Side-chain replacements in a minibinder against lysozyme

The target is lysozyme, with the sequence: MRQELLDSIKRSEGWRSQMYKDTLGIPTIGYGFAIKDLVLDEDVGEIILKRKIVYLIERIGKTFDWYKDMPFEVQDSIVEVCYQLGIRGFSKFKKTINFLKERDFLSAGDEFLDSKWAKQTPNRANRLADIVRKSEGK

The starting binder is a 67-residue, three-helix protein: SNSEADKVRDFNQAIIQKAADILETSGSIAEAIERLEALLKEYEKDEDAEHASDIIRDLIFILKLNQ

In silico complex, binder last:
């Protein structure tokens, strides 16, 4: 890369220490870096995700004393619901939680689907509900 | 009980939209961080905002990685 090209871009873009909108309305900073062009390397993203899941599982176990008694597939489904909705949001599925505690996994899975969550993300909600229902008898 | 879950979900989505608006309207990474920290503080005592607060913390962390 030639230095003249670098200097020309620096002069044309200018340095901005504060975010601004470019001529297309795109949030931009630095030497014309679009905010949407800021990226996270996938391997760094995976490290962050693993740490978030570990902490989430710990908090779920402290919040629900029945959680560790569930089949592993049900445990993982609960983690994924809490990841998407938060523990507080999941805690409001009171009928679902009562069915889980009773090990009525068919009813628990069906009850999950009666929500805005299931209507707005139906593929994920149906997949997780199917996993829960298939744990019946375990 | 699912109407209460829907209410908590809607509450958190509204807060997340405020965070997205901050990212869109801030003039710098530093301004975005400051405004996100203030938003986080606004909801720090509200247990129903737990999910949105976690997302805002993630946004602040990512922004700090990019200085």
């Amino acid at each position: 890369m030639r230095q003249e090209l670098l200097d020309s871009i620096k002069r044309s873009e200018g340095w901005r220490s504060q975010m601004y909108k470019d001529t297309l309305g795109i949030p931009t900073i630095g030497y014309g870096f679009a905010i949407k062009d800021l990226v996270l390397d996938e391997d760094v993203g995976e490290i962050i995700l693993k740490r978030k899941i570990v902490y989430l599982i710990e908090r779920i176990g402290k919040t629900f004393d029945w959680y560790k008694d569930m089949p592993f597939e049900v445990q993982d489904s609960i983690v994924e619901v809490c990841y998407q909705l938060g523990i507080r949001g999941f805690s409001k599925f009171k009928k679902t939680i009562n069915f889980l505690k009773e090990r009525d996994f068919l009813s628990a899975g069906d009850e999950f689907l009666d929500s805005k969550w299931a209507k707005q993300t139906p593929n994920r909600a149906n997949r997780l509900a199917d996993i829960v229902r298939k744990s019946e008898g375990k | 009980s699912n109407s209460e879950a829907d209410k908590v979900r809607d509450f958190n989505q509204a807060i997340i939209q405020k965070a997205a608006d901050i990212l869109e309207t801030s003039g710098s990474i530093a301004e975005a961080i400051e405004r996100l920290e203030a938003l986080l503080k606004e909801y720090e005592k509200d247990e129903d905002a737990e999910h949105a607060s976690d997302i805002i913390r993630d946004l602040i962390f990512i922004l700090k990685l990019n200085q």

Every structure and outcome here comes from a model's prediction, not from an experiment.

The site on lysozyme includes a stretch from Gln84 to Phe93 and another from Glu111 to Gln120. Alongside them lie the positively charged Lys52 and Arg59 and a set of nonpolar residues, including Ile35, Leu38, Val39, Leu40 and Ile48. In the starting model, the binder's N-terminal end faces target Lys92, Phe93 and Lys116, while its third helix runs from target Arg59 past Lys52 to Leu38. Each design below is made from the best design so far and compared with it, beginning with the starting binder.

1. The p.Ser1Asn variant is predicted to leave the binder about as able to bind the target. Ser1, at the tip of the chain, only grazes target Lys95, and asparagine grazes both Lys95 and Asp114. Exchanging small polar side chains at such a peripheral spot seems to matter little, and Ser1 stays.

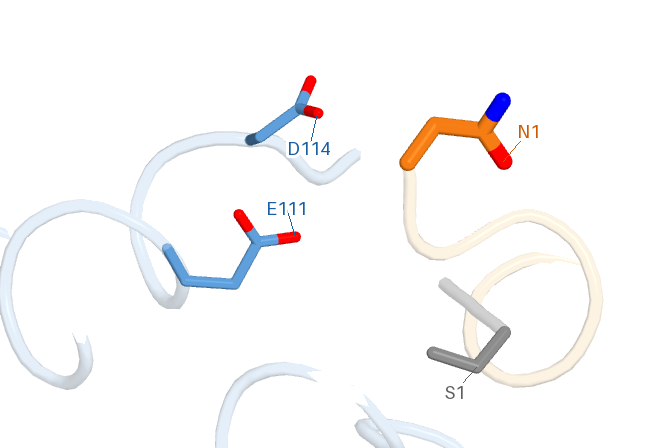
Binder p.Ser1Asn near target Glu111 and Asp114, with the old binder laid onto the new pose, the old side chain gray, the new one orange and target residues blue. In every panel, a dashed line is a polar contact in that particular model; the text counts only contacts that most of the models share.

2. The p.Gly27Pro variant's predicted affinity is about the same as that of the best design so far. Gly27, in the loop after the first helix, brushes target Met19 and Tyr20, while proline brushes only Met19. The loop apparently accepts a much stiffer residue without profiting from it, so glycine is retained.

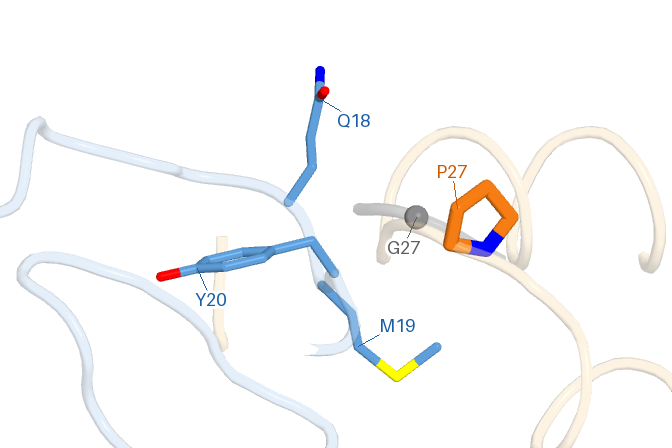
Binder p.Gly27Pro with target Gln18, Met19 and Tyr20.

3. For p.Asp6Asn, the computed effect on binding is unfavorable. Asp6, in the first helix, lies against target Lys116 and hydrogen-bonds to its backbone. With asparagine, the model cannot place the binder reliably. The two side chains are nearly the same shape, which suggests that the charged carboxylate matters: it is a stronger hydrogen-bond acceptor than an amide and complements a nearby lysine. Asp6 stays.

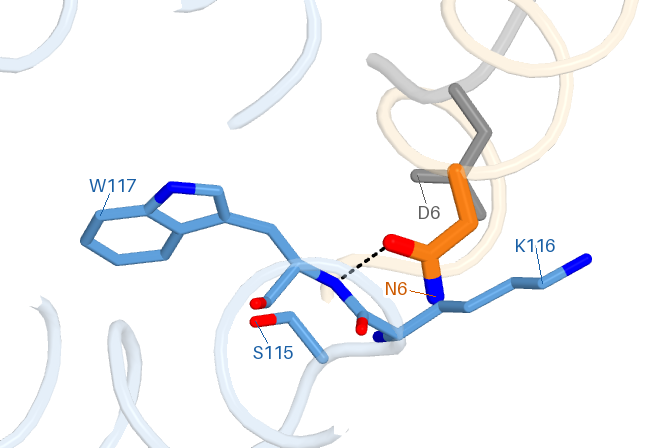
Binder p.Asp6Asn with target Ser115, Lys116 and Trp117.

4. The p.Gly27Asp variant is expected to bind about as well as the best design so far. Aspartate gives up glycine's faint contacts with target Met19 and Tyr20 and finds no lasting partner. With proline also neutral, this loop position appears to contribute little. The replacement is not kept.

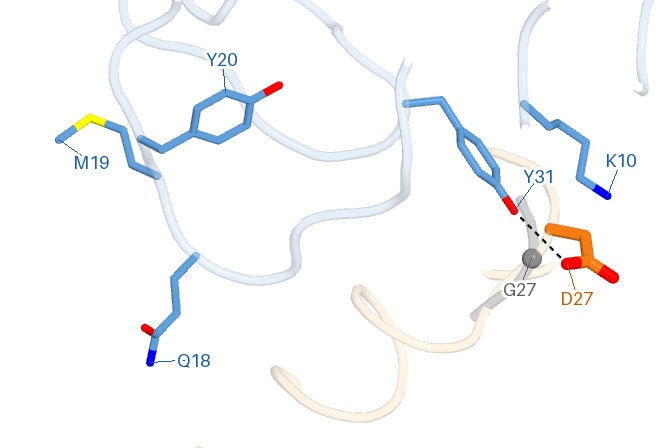
Binder p.Gly27Asp with target Gln18, Met19, Tyr20 and Tyr31.

5. For p.Glu47Pro + p.Phe61Leu, predicted affinity is higher. In the loop before the third helix, Glu47 forms a salt bridge with target Arg88, whereas proline simply rests against that arginine. Within the helix, Phe61 lies against target Ile48, while leucine has no consistent contact in this model. These contacts do not explain the gain. Proline may steady the loop, but neither replacement is tested alone, so neither can take the credit. Both are carried forward.

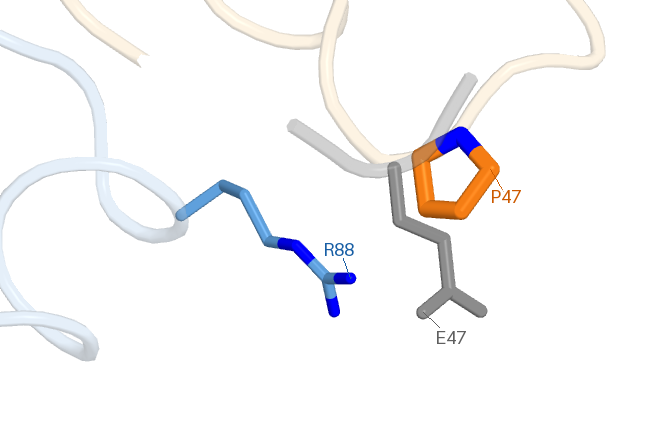
Binder p.Glu47Pro, one of this design's two replacements, with target Arg88.

6. The prediction for p.Asp58Gly is strongly unfavorable. Asp58, midway along the third helix, sits against target Lys52 and forms a salt bridge with it. The glycine variant yields no trustworthy model of the complex. Glycine removes the charge and also tends to destabilize helices, and either effect could contribute. Asp58 is retained.

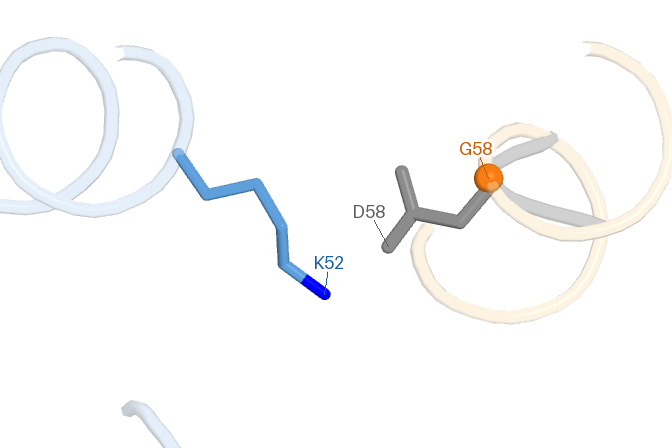
Binder p.Asp58Gly with target Lys52, the variant laid onto the earlier design's pose.

7. The p.Asn2Pro variant is predicted to leave the binder much less able to bind. Asn2 rests on target Phe93 and hydrogen-bonds to the Glu111 side chain and to the backbone of Glu111 and Asp114. Its own backbone also bonds to that of Asp114. With proline, the binder's placement becomes uncertain. Proline has neither a polar side chain nor a backbone NH, so it probably cannot sustain this network. Asn2 stays.

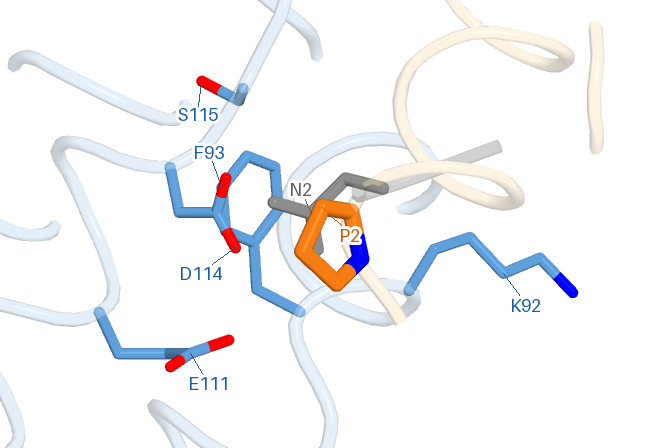
Binder p.Asn2Pro with target Phe93, Glu111 and Asp114.

8. The p.Leu63Ala variant's modelled affinity is much higher. Leu63, late in the third helix, presses against target Leu38, while alanine only skims Ile35 and Leu38. New contacts appear elsewhere: binder Ala20 meets target Pro27, binder Ile29 meets target Leu38, and binder Asn66 hydrogen-bonds to the backbone of target Val39. A plausible reading is that the smaller side chain lets its neighbors settle against the target. This becomes the best design so far.

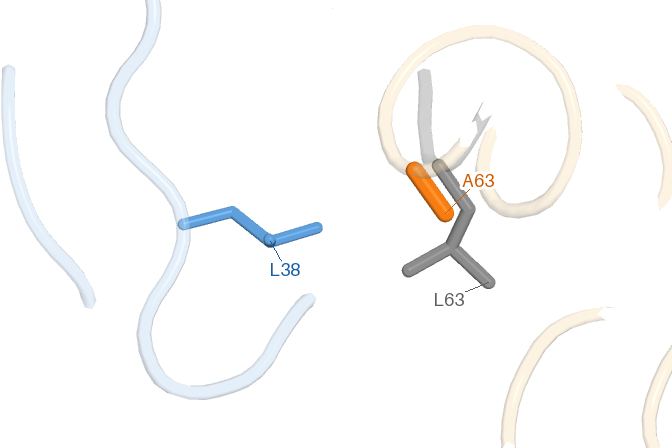
Binder p.Leu63Ala with target Leu38.

9. For p.Glu24Gln + p.Leu65Arg, the computed verdict on binding is strongly unfavorable. Glu24, in the first helix, has a salt bridge with target Lys21 as well as packing and a backbone hydrogen bond with Lys36. Neutral glutamine lies against target Tyr31 instead. Leu65 lightly touches target Val44 and Ile48, and arginine only Val44. Binder Glu50 also loses its packing with target Gly86. The lost salt bridge, the new charge beside a nonpolar surface, or both could be responsible. Neither replacement is kept.

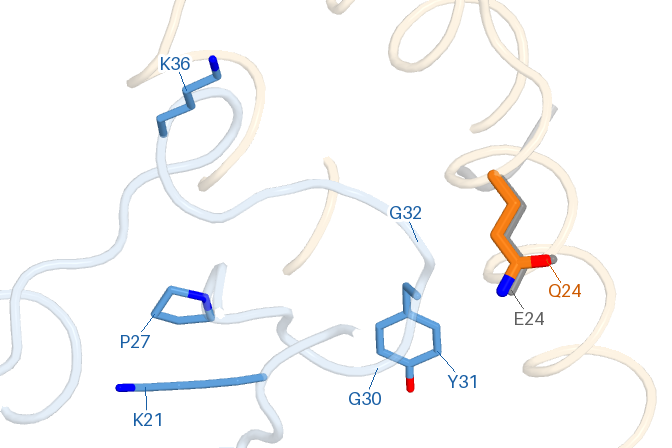
Binder p.Glu24Gln, one of this design's two replacements, with target Lys21, Tyr31 and Lys36.

10. The p.Arg9Tyr variant is expected to make the binder better able to bind. Arg9, in the first helix, lies against target Leu85 and Trp117. Tyrosine keeps those contacts, adds Lys116 and Gln120, and hydrogen-bonds to Gln120. An aromatic ring with a polar tip likely suits this mixed surface, and it removes a positive charge near Lys116. The binder repositions, bringing its Asn66 against target Val39, while its Val8, Ala20 and Leu23 lose packing with target Arg88, Pro27 and Lys36, respectively. Tyr9 is carried forward.

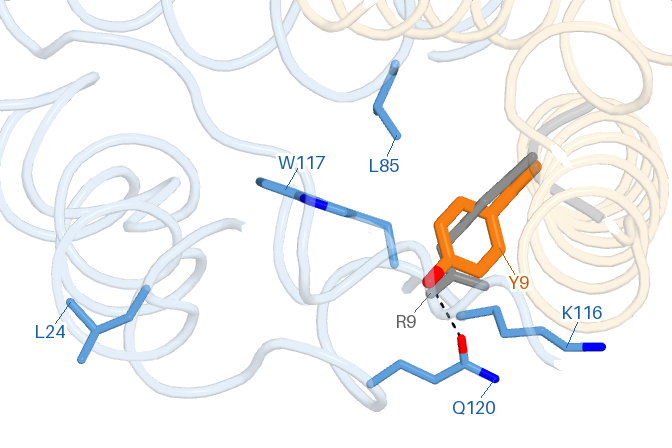
Binder p.Arg9Tyr with target Leu85, Lys116, Trp117 and Gln120.

11. With p.Glu50Ile, predicted affinity is far lower. Glu50, early in the third helix, forms a salt bridge with target Arg59, fits against Gly86, Ile87 and Arg88, and hydrogen-bonds to the backbone of the latter two. Isoleucine holds none of these contacts, presumably because a short, branched hydrocarbon can neither pair with arginine nor accept hydrogen bonds. The binder moves and picks up packing through its first helix, but its His51 loses packing with target Gln84. Glu50 stays.

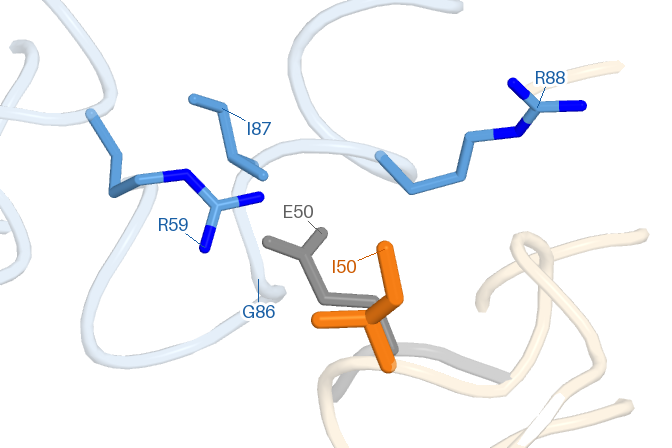
Binder p.Glu50Ile with target Arg59, Gly86, Ile87 and Arg88.

12. The computed effect of p.Glu24Asp on binding is neutral. In the current model Glu24 merely brushes target Phe33, and the shorter aspartate brushes Lys36. Binder Asn66 loses its packing with target Val39, at no evident cost. Either acid seems acceptable here, although this says nothing about removing the charge, as in design 9. Glu24 is retained.

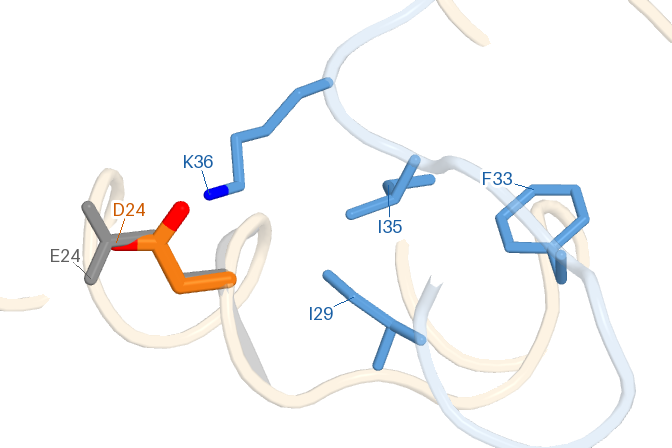
Binder p.Glu24Asp with target Phe33, Ile35 and Lys36.

13. The p.Leu23Ile variant is predicted to bind about equally well. Both side chains reach from the first helix to target Ile35, as might be expected of nonpolar isomers. The binder sits differently, gaining salt bridges from its Glu24 and Asp54 to target Lys21 and Arg59, respectively. Binder Ile62 meets target Phe33, while binder Asn66 loses packing with Val39. Extra contacts in a model need not mean a better design, and Leu23 stays.

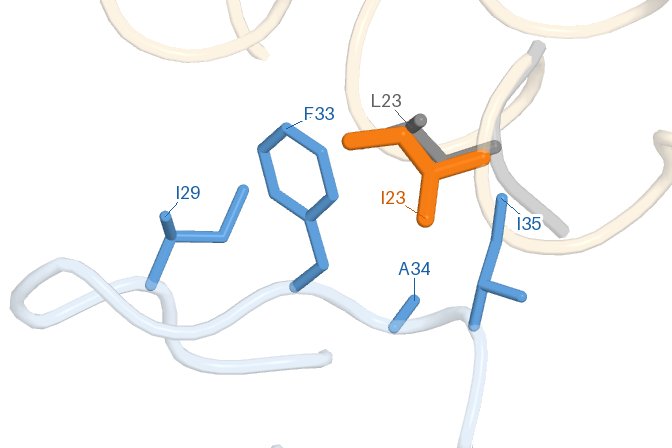
Binder p.Leu23Ile with target Ile29, Phe33 and Ile35.

14. The p.Ala63Glu variant's computed affinity is far below that of the best design so far. Ala63 makes only light contact with target Leu38, and with glutamate the model finds no dependable arrangement of the complex. Together with design 8, this suggests a cramped, nonpolar spot, where leucine is bulkier than ideal and glutamate adds the cost of burying a charge. Ala63 remains.

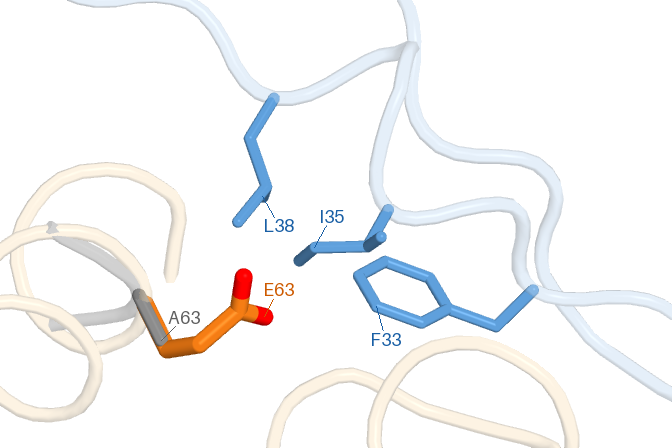
Binder p.Ala63Glu with target Phe33, Ile35 and Leu38, the variant laid onto the earlier design's pose.

15. For p.Asp6Gln, the predicted effect is strongly unfavorable. Glutamine loses aspartate's hydrogen bond to the backbone of target Lys116 and only skims Asp114, Ser115 and Lys116. The binder shifts: its Asn2 loses the bond to the backbone of target Glu111, and its Glu50 loses packing with Gly86 and Ile87. New contacts from binder His51, Asp54 and Ile62 do not compensate. Both amides tried here fare worse than aspartate, which again points to the carboxylate. Asp6 is kept.

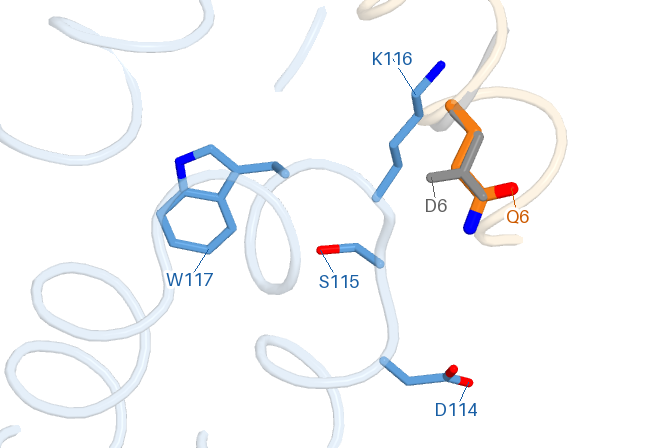
Binder p.Asp6Gln with target Asp114, Ser115, Lys116 and Trp117.

16. The p.Leu65Asn variant is expected to leave the binder far less able to bind. Leu65, near the end of the third helix, grazes target Leu40 and Val44, whereas asparagine makes no persistent contact. The binder moves, gaining contacts through its Ile16, Ala20 and Leu59, while its Ile62 and Asn66 lose packing with target Leu40 and Val39. Leucine's own contacts seem too faint to explain the loss, but it may support the helix end beside this nonpolar surface. That would also fit design 9. Leu65 stays.

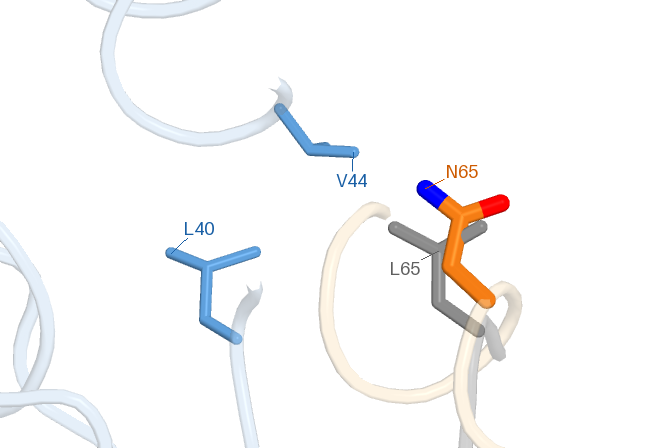
Binder p.Leu65Asn with target Leu40 and Val44.

17. For p.Asn66Ala, modelled affinity is much lower. Asn66 lies against target Leu38 and Val39 and hydrogen-bonds to the Val39 backbone, while alanine keeps only Leu38. The binder shifts, adding first-helix contacts, but its Leu61 and Ile62 lose packing with target Ile48 and Leu40. Since designs 12 and 13 shed the Val39 packing without apparent harm, the hydrogen bond is the likelier anchor for this end of the helix. Asn66 is retained.

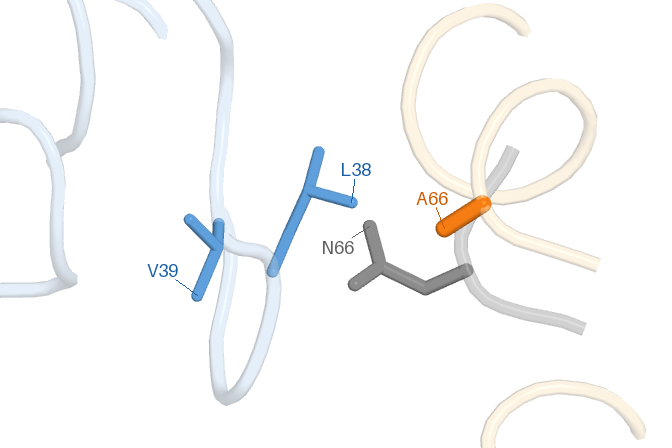
Binder p.Asn66Ala with target Leu38 and Val39.

The best design overall is design 10, which carries p.Arg9Tyr + p.Glu47Pro + p.Phe61Leu + p.Leu63Ala. It is predicted to bind far better than the starting binder, and its interface is modelled with confidence.

Its sequence is: SNSEADKVYDFNQAIIQKAADILETSGSIAEAIERLEALLKEYEKDPDAEHASDIIRDLILIAKLNQ

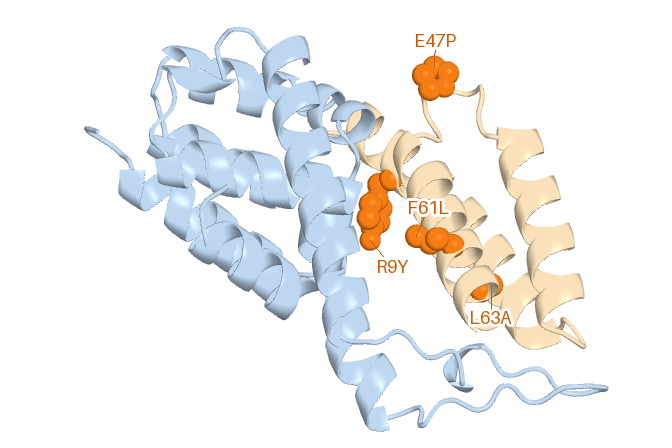
The whole final complex, with the target pale blue, the binder pale orange and the side chains that differ from the start shown as orange spheres.

Against this lysozyme, the predictions favor well-placed acids facing the target's positive residues: binder Asp6 at Lys116, Glu50 at Arg59 and the Ile87 and Arg88 backbone, and Asp58 at Lys52. Near the ends of the binder, they favor Asn2 and Asn66, whose amides can hydrogen-bond to the target backbone around Glu111 and Asp114 and at Val39. At binder position 9, they prefer tyrosine to arginine against target Leu85, Trp117 and Gln120.

Around target Leu38, Leu40 and Val44, the models favor nonpolar side chains of the appropriate size, with small alanine at binder position 63 and leucine at 65. Binder Pro47 and Leu61 are supported only as a pair, while positions 1, 23, 24 and 27 tolerate the single replacements tried. The predictions argue against removing the charge at positions 6, 50 or 58, putting proline at 2, adding bulk or charge at 63, making 65 polar, or trimming away the amide at 66.